Designing a minibinder against a CheW-like domain

The chemical problem at this site is that exposed backbone, greasy side chains and charges of both signs sit close together, and a binder has to accommodate them all at once. The target is a CheW-like domain-containing protein from Gammaproteobacteria incertae sedis, and the binder has 86 residues. Every structure and every effect on binding here is computed by a model, and none is measured.

Target sequence: MQLLLFRIADQRYALDIKQVAEIAPLTRLSHLPQAPDYIAGVMNYRGEPVPVVDICHLATGSTCAKRMSTRTVLVNYPLTDGDIRVLGLLAEGATEILQRERDQFSDPGVVQPNAPYLGDVLNEAGEMIQLVDVDALLNDEVRAIIFTDRADVSGAS

Starting binder: NSIDFDSFRIEEGEFEDGIRYQLFLRLDGKLYLLHLTSDKEKALKYAKMFESGGFDEFYLEEELAQRFNEAFQNKDWDEVKKIYNQ

Modelled complex:
Amino acid sequence: MQLLLFRIADQRYALDIKQVAEIAPLTRLSHLPQAPDYIAGVMNYRGEPVPVVDICHLATGSTCAKRMSTRTVLVNYPLTDGDIRVLGLLAEGATEILQRERDQFSDPGVVQPNAPYLGDVLNEAGEMIQLVDVDALLNDEVRAIIFTDRADVSGAS
Amino acid sequence: NSIDFDSFRIEEGEFEDGIRYQLFLRLDGKLYLLHLTSDKEKALKYAKMFESGGFDEFYLEEELAQRFNEAFQNKDWDEVKKIYNQ
């Protein structure tokens, strides 16, 4: 499996590249009212509004550093009705793709109830790399806020 | 397949969901991923823009972008690597 490596608070994490549509530079974001603080904003992607999650803020309460290696990772995010939306992730150190076998990962041996998106772990040269499950990043309430169809909202007025 | 520029490389790769292009910054024979896209023309456009010192469009931190662009234009590859690896 191909993995995009990134960092949160000097620890290494990985995404499955199958879910990645694009790795793009940082861009200015429009504020999204009423969203949780870890929603960094909305970007224009191919003429569509795309919500952007700051994964550092989600995990630690501190925002990503805006560095050369900090990227906007655009992922395909499945909704429960089978629809696929685009979601942006701000991620530090998103500069390397690694090829590894799924059987090299193991159960972390602990329950992380406040971070359900954290999965299995890989030991890489004495450092631990942990998988991030994109599908589990958001709960139902947040999905309803950030993926609201604009036509539906305007029809309510 | 790959396309090489003085300081950049574009690699065409077959991924499970189709063909994608990786744009790399080349420093001392090492490749640092800048961009991944299914749009080849977009990857080429970024490579050309970066060679002319367009990295400030990628950063919101003005001081860091200015340092990077100056280092890159002056071919100060040690400083470029230092900033990129921060």
């Amino acid at each position: 499996m191909q993995l995009l490596l990134f960092r949160i608070a000097d620890q290494r994490y990985a995404l499955d590249i199958k879910q990645v549509a694009e790795i793009a530079p940082l861009t200015r974001l429009s504020h999204l009212p009423q969203a949780p603080d870890y929603i960094a904003g909305v970007m224009n992607y191919r003429g569509e509004p795309v919500p952007v999650v700051d994964i550092c803020h989600l995990a630690t309460g501190s925002t990503c550093a805006k560095r050369m290696s900090t990227r906007t990772v655009l992922v395909n995010y499945p909704l429960t009705d089978g629809d696929i939306r685009v979601l942006g992730l701000l991620a530090e150190g998103a500069t390397e793709i690694l090829q590894r076998e799924r059987d090299q990962f193991s159960d972390p041996g602990v329950v992380q109830p406040n971070a359900p998106y954290l999965g299995d772990v890989l030991n890489e040269a004495g450092e631990m790399i942990q998988l991030v499950d994109v599908d589990a990043l958001l709960n139902d309430e947040v999905r309803a806020i950030i993926f609201t169809d604009r036509a539906d909202v305007s029809g309510a007025s | 397949n790959s396309i090489d520029f003085d300081s950049f490389r574009i690699e065409e790769g077959e991924f499970e969901d189709g063909i994608r292009y990786q744009l790399f910054l080349r420093l001392d024979g090492k490749l640092y991923l800048l961009h991944l896209t299914s749009d080849k023309e977009k990857a080429l456009k970024y490579a050309k823009m970066f060679e002319s010192g367009g990295f400030d469009e990628f950063y919101l931190e003005e001081e860091l972008a200015q340092r990077f662009n100056e280092a890159f234009q002056n071919k100060d590859w040690d400083e470029v690597k230092k900033i990129y690896n921060q």

In the starting model, a binder strand pairs with the target through backbone hydrogen bonds, from binder Leu33 to target Thr95 and from binder Leu36 to target Ile23. Binder Glu16 and Lys42 form salt bridges with target Lys18 and Glu22, while several binder aromatics lie against target Pro25 and Met68. All mutations are in the binder, and each candidate is compared with the working design, meaning the best so far.

The first candidate combines p.Glu57Trp and p.Leu64Gln, and predicted binding is about unchanged. In a binder loop, Trp57 lies against target Pro25, where the glutamate only grazed Leu26. Helix position 64 loses its faint contact with target Lys66 and Met68. The effects may cancel or may both be small, and the starting design stays.

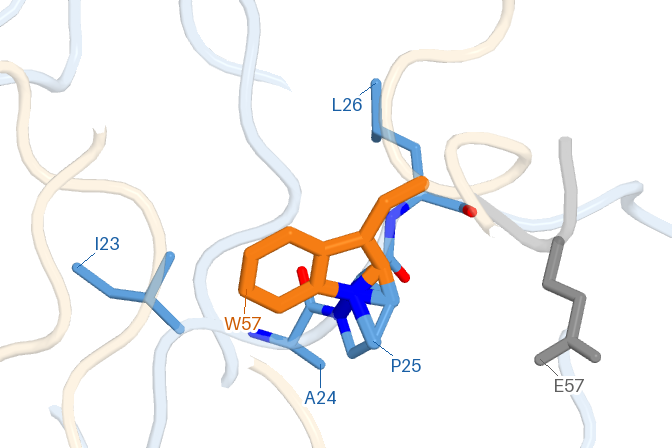
p.Glu57Trp near target Ile23, Ala24, Pro25 and Leu26, with the old binder overlaid on the new pose, the old side chain gray, the new one orange and the target blue. Each close-up shows one of several predicted models, with close polar atoms joined by dashes; the text goes by what most predictions agree on, which may be fewer bonds.

With p.Leu60Tyr, the binder is about as likely to bind as before, by the model. This loop residue trades contacts with target Arg28 and Lys66 for one with Leu26, and binder Phe55 leaves target Met68. The ring seems to relocate contact without adding much.

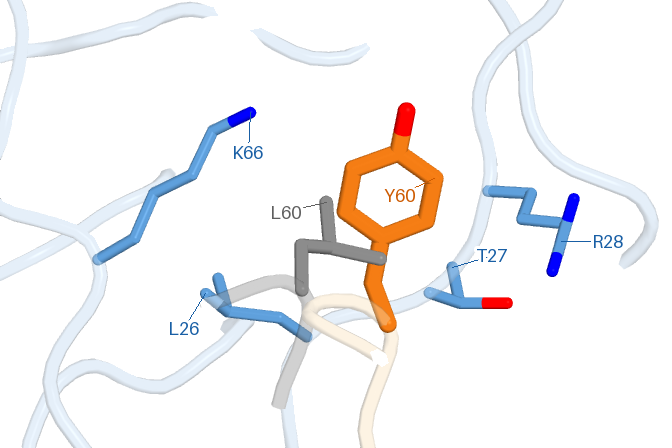
p.Leu60Tyr with target Leu26, Thr27, Arg28 and Lys66.

At the binder's C-terminus, p.Gln86Tyr has a neutral predicted effect. The glutamine hardly reaches target Arg67, whereas Tyr86 hydrogen-bonds to it through its own backbone. A bond at a presumably mobile chain end may be worth little.

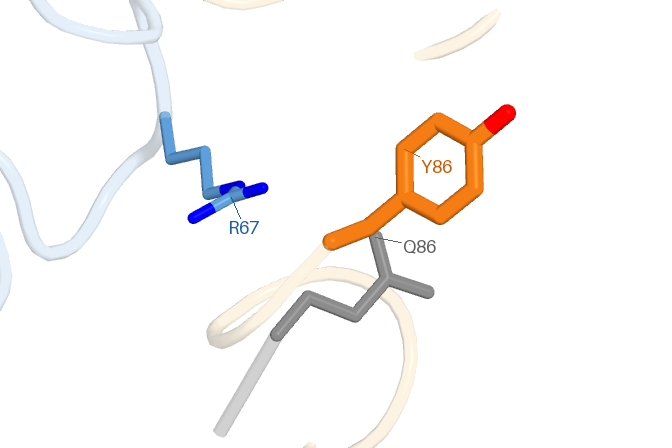
p.Gln86Tyr beside target Arg67.

Next is p.Leu60Trp, which leaves predicted binding about level. The indole keeps the leucine's contacts with target Arg28 and Lys66 and adds Thr27. Elsewhere, binder Phe15 reaches target Ile97, and the backbone of binder Glu16 bonds to target Gln2. More contact brings no evident benefit, so Leu60 stays.

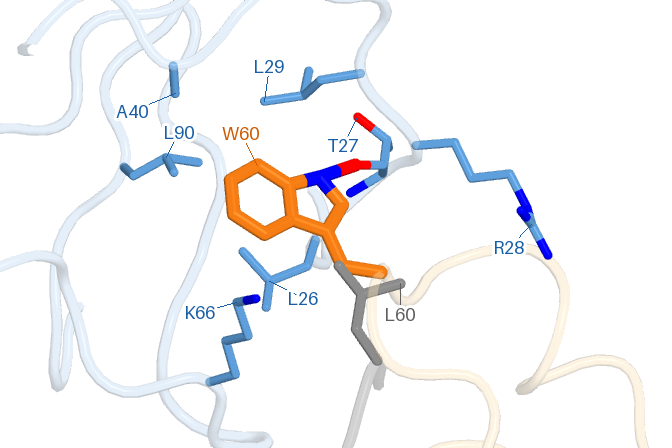
p.Leu60Trp among target Leu26, Thr27, Arg28, Leu29, Ala40, Lys66 and Leu90.

The candidate carrying p.Arg20Trp and p.Phe68Leu is less likely to bind, by the model. In the working design, binder strand residue Arg20 donates a hydrogen bond to the backbone of target Val20, and binder helix residue Phe68 rests on target Met68. The new complex cannot be placed reliably, so its contacts are unknown. Losing either the flexible donor or the aromatic face could be responsible, and both mutations are dropped.

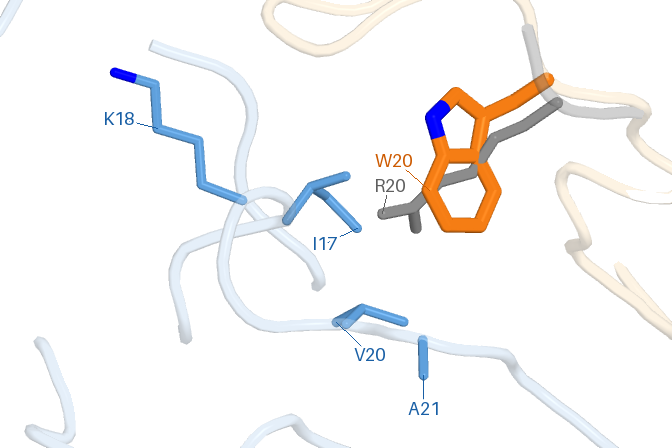
p.Arg20Trp near target Ile17, Lys18, Val20 and Ala21.

For p.Tyr59Trp, the model sees no real change in binding. The larger loop residue still touches target Met68 and now also meets Arg67. Ring size does not appear to be limiting here, and the mutation is not kept.

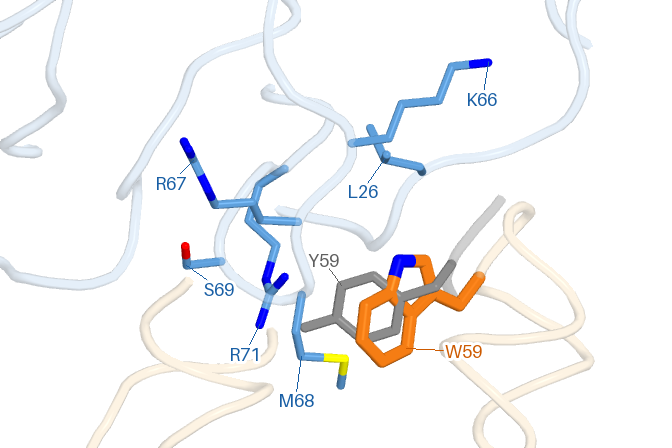
p.Tyr59Trp with target Leu26, Lys66, Arg67, Met68, Ser69 and Arg71.

Its loop neighbour's mutation, p.Phe58Tyr, is predicted to bind about as tightly as the working design. Either ring covers target Pro25, as aromatics often do with proline, and the hydroxyl finds no partner on the target. Binder Phe55 loses target Met68, and binder Lys42 comes close to the similarly charged target Arg46. Phe58 stays.

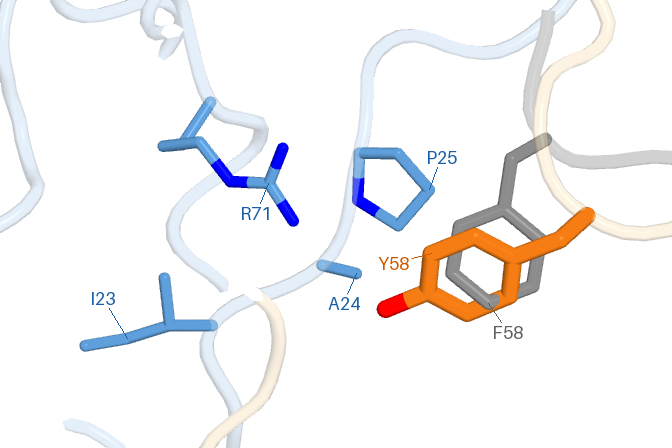
p.Phe58Tyr near target Ile23, Ala24, Pro25 and Arg71, with the old binder overlaid on the new pose.

On the pairing strand, p.Thr37Lys has a negative predicted effect. Thr37 sits against target Glu22, so lysine might seem to offer a salt bridge, but the model finds no trustworthy arrangement of the complex. Possibly a long cation fits poorly where binder Lys42 already serves that glutamate. The mutation is discarded.

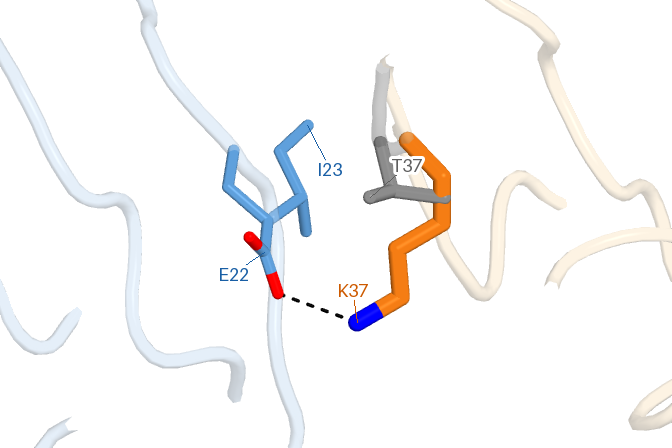
p.Thr37Lys beside target Glu22 and Ile23.

The combination of p.Glu16Asp, p.Leu36Tyr and p.Ile83Arg is predicted to bind more weakly. Asp16 preserves the loop's salt bridge to target Lys18, and helix position 83 still only brushes target Met68. Tyr36 keeps the backbone pairing and spreads beyond target Ile17 and Ile23 to Val20, Glu22 and Ile97. Binder Tyr84 gains hydrogen bonds to target Ser69 and Arg71, but binder Arg20 loses its bond to target Val20. Crowding by Tyr36 is one possible explanation, though no mutation is isolated and none is kept.

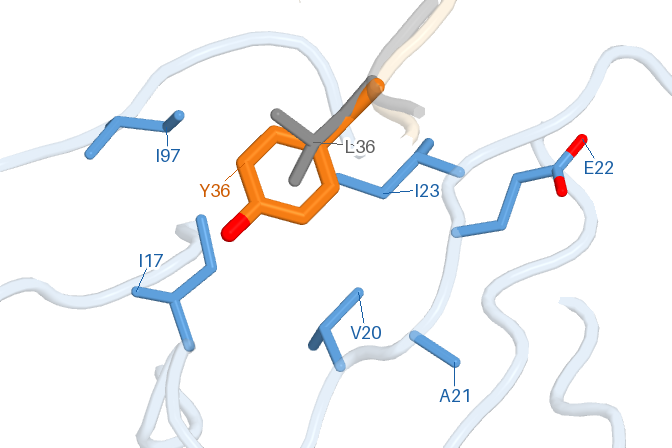
p.Leu36Tyr among target Ile17, Val20, Ala21, Glu22, Ile23 and Ile97.

With p.Leu34Val, the binder is more likely to bind, by the model. This strand position hydrogen-bonds to target Arg71 through its backbone both before and after, and the new contact is a hydrogen bond from binder Tyr84 to the same arginine. The benefit may be indirect, through how the strand and helix settle. This becomes the working design.

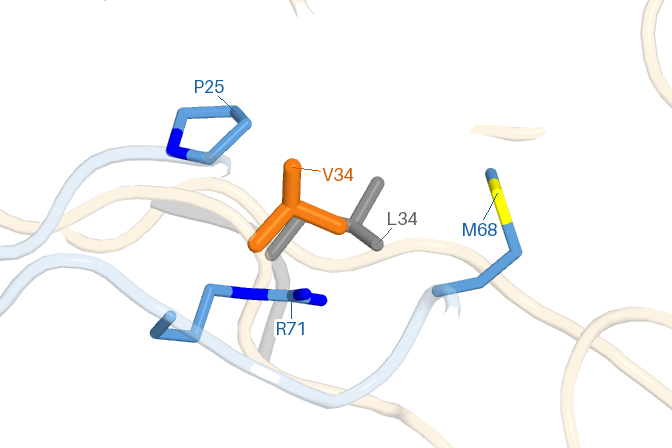
p.Leu34Val with target Pro25, Met68 and Arg71.

At the same position, p.Val34Met has a positive predicted effect. The backbone bond to target Arg71 persists, and binder Asp17 now touches target Lys18. Since both short, branched valine and long, flexible methionine improve on leucine, no simple size rule applies, and the contacts do not explain the order. Met34 is carried forward.

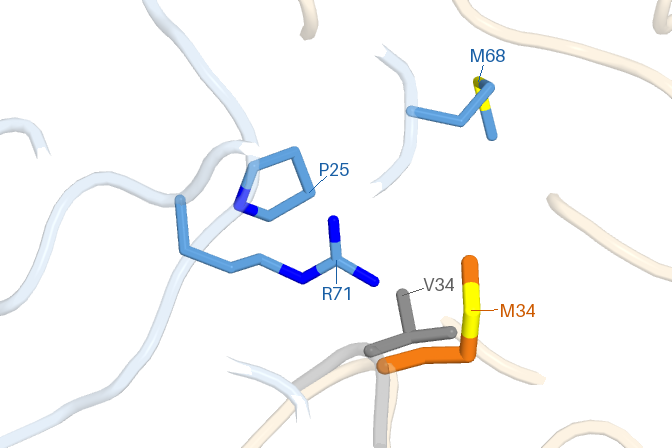
p.Val34Met with target Pro25, Met68 and Arg71.

Pairing p.Leu36Ile with p.Glu61Trp gives a candidate predicted to bind far more weakly. Ile36 retains the backbone pairing and side-chain contact with target Ile23 but no longer reaches Ile17. In the loop, Trp61 lies against target Leu26, Lys66 and Arg67, where the glutamate only skimmed Lys66. Binder Asp17 also loses target Lys18. Branching nearer the backbone may leave a hydrophobic gap at 36, or a bulky neutral ring may suit the basic patch poorly. The two cannot be separated, and neither is kept.

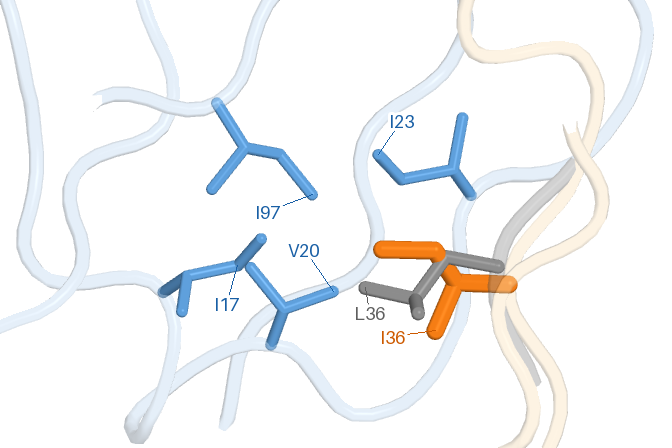
p.Leu36Ile among target Ile17, Val20, Ile23 and Ile97.

Together, p.Tyr59Asp, p.Leu60Ile and p.Tyr84Phe are predicted to make the binder bind more tightly. The loop in the working design sits differently from the start, with Tyr59 pairing its backbone with target Leu26 and touching Thr27 and Arg28. Asp59 keeps all that, adds contact with Leu26 and Lys66, and forms a salt bridge with Lys66. Ile60 settles onto target Arg67 and Met68, which the leucine only grazed.

Phe84 gives up the tyrosine's hydrogen bond to target Arg71 and rests against Met68, Ser69 and Thr95. Binder Tyr32, Met34 and Phe55 also gain contact with target Thr95, Arg71 and Met68, respectively, although binder Leu33 loses a backbone bond to Arg71. Charge complementarity and better burial of target Met68 are plausible reasons for the gain, but the credit belongs to the set. All three are kept.

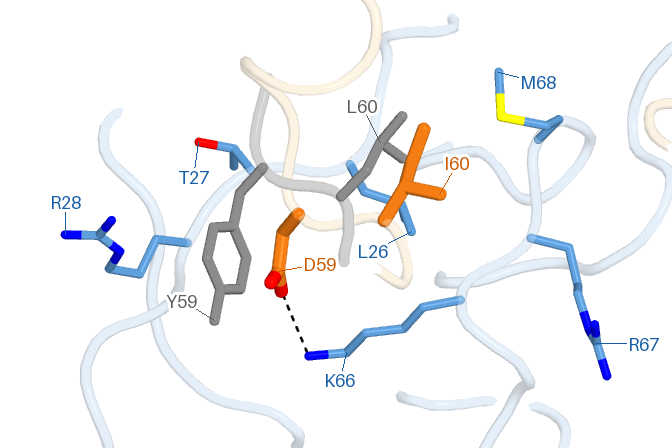
p.Tyr59Asp and p.Leu60Ile with target Leu26, Thr27, Arg28, Lys66, Arg67 and Met68.

Adding p.Asp17Ser and p.Thr37Ser makes binding more likely, by the model. Loop residue Ser17 just reaches target Lys18, where the aspartate by now has no stable contact, and Ser37 sits against target Glu22 as threonine did. Binder Arg20 loses a hydrogen bond to the backbone of target Ile17. These contacts do not explain the gain, although a small residue at 37 would fit with the lysine result. Both serines join the working design.

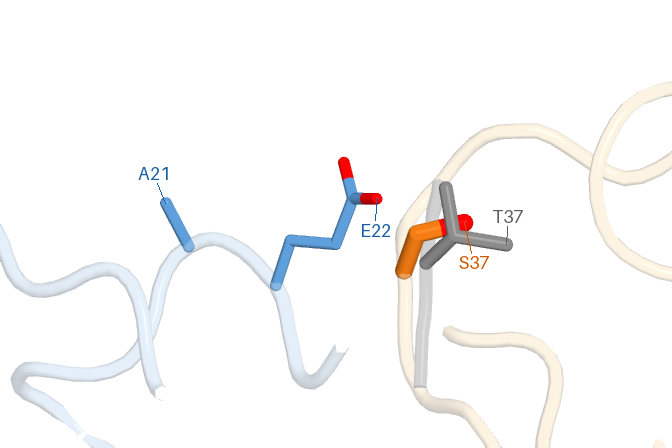
p.Thr37Ser beside target Ala21 and Glu22.

For p.Glu61Asp, the predicted effect is neutral. By now, Glu61 pairs its backbone with target Lys66, lies against that residue and forms a salt bridge with target Arg67. The shorter aspartate keeps only the backbone bond. Binder Gln86 gains a backbone bond to target Arg67, while binder Leu64 leaves target Met68. The salt bridge seems dispensable, and Glu61 stays.

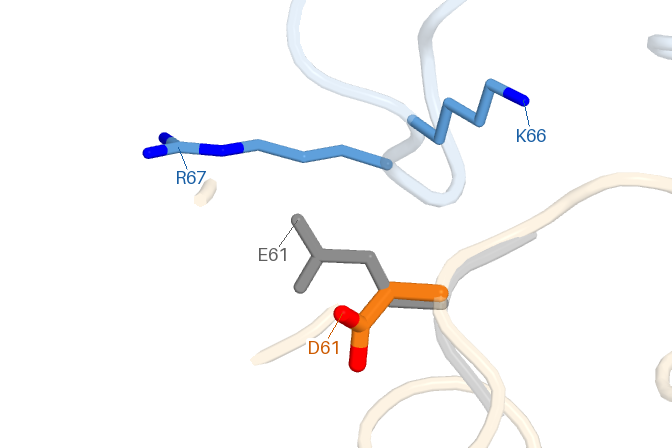
p.Glu61Asp beside target Lys66 and Arg67.

The best design overall carries p.Asp17Ser, p.Leu34Met, p.Thr37Ser, p.Tyr59Asp, p.Leu60Ile and p.Tyr84Phe. By the model, it is far more likely to bind than the start, and its interface is predicted with confidence.

Final binder: NSIDFDSFRIEEGEFESGIRYQLFLRLDGKLYLMHLSSDKEKALKYAKMFESGGFDEFDIEEELAQRFNEAFQNKDWDEVKKIFNQ

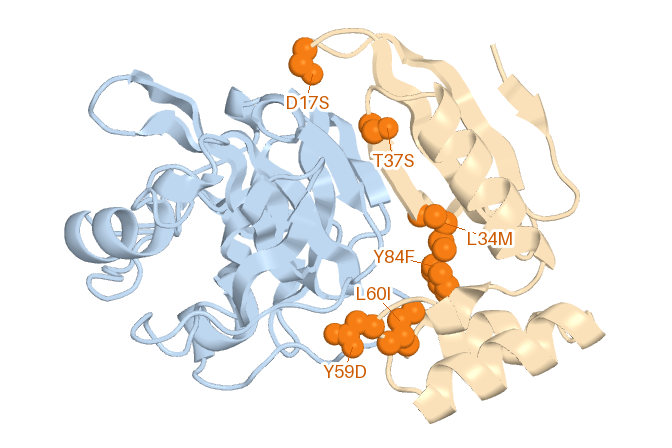
The whole final complex, with the target pale blue, the binder pale orange and side chains that differ from the start as orange spheres.

For this target, the predictions favor a binder whose strand at 33 to 36 pairs with target Thr95 and Ile23, with methionine at 34 beside target Arg71, leucine at 36 reaching target Ile17 and Ile23, and a small residue at 37. They favor a loop whose backbone pairs with target Leu26 and Lys66, with acids at 59 and 61 facing the basic patch, although the salt bridge from 61 appears optional. The favored design surrounds target Met68 with hydrophobic binder residues Phe55, Ile60, Leu64, Phe68 and Phe84, and covers target Pro25 with binder Tyr46 and Phe58. It also retains binder Glu16 and Lys42 as partners for target Lys18 and Glu22, and binder Arg20 as a donor to the target backbone.

The predictions argue against lysine at 37 and, less certainly because other mutations came along, against tyrosine or isoleucine at 36, tryptophan at 20 or 61, and leucine at 68. Larger aromatics at 57 to 60 or at the C-terminus bring no predicted gain, even when they touch more of the target.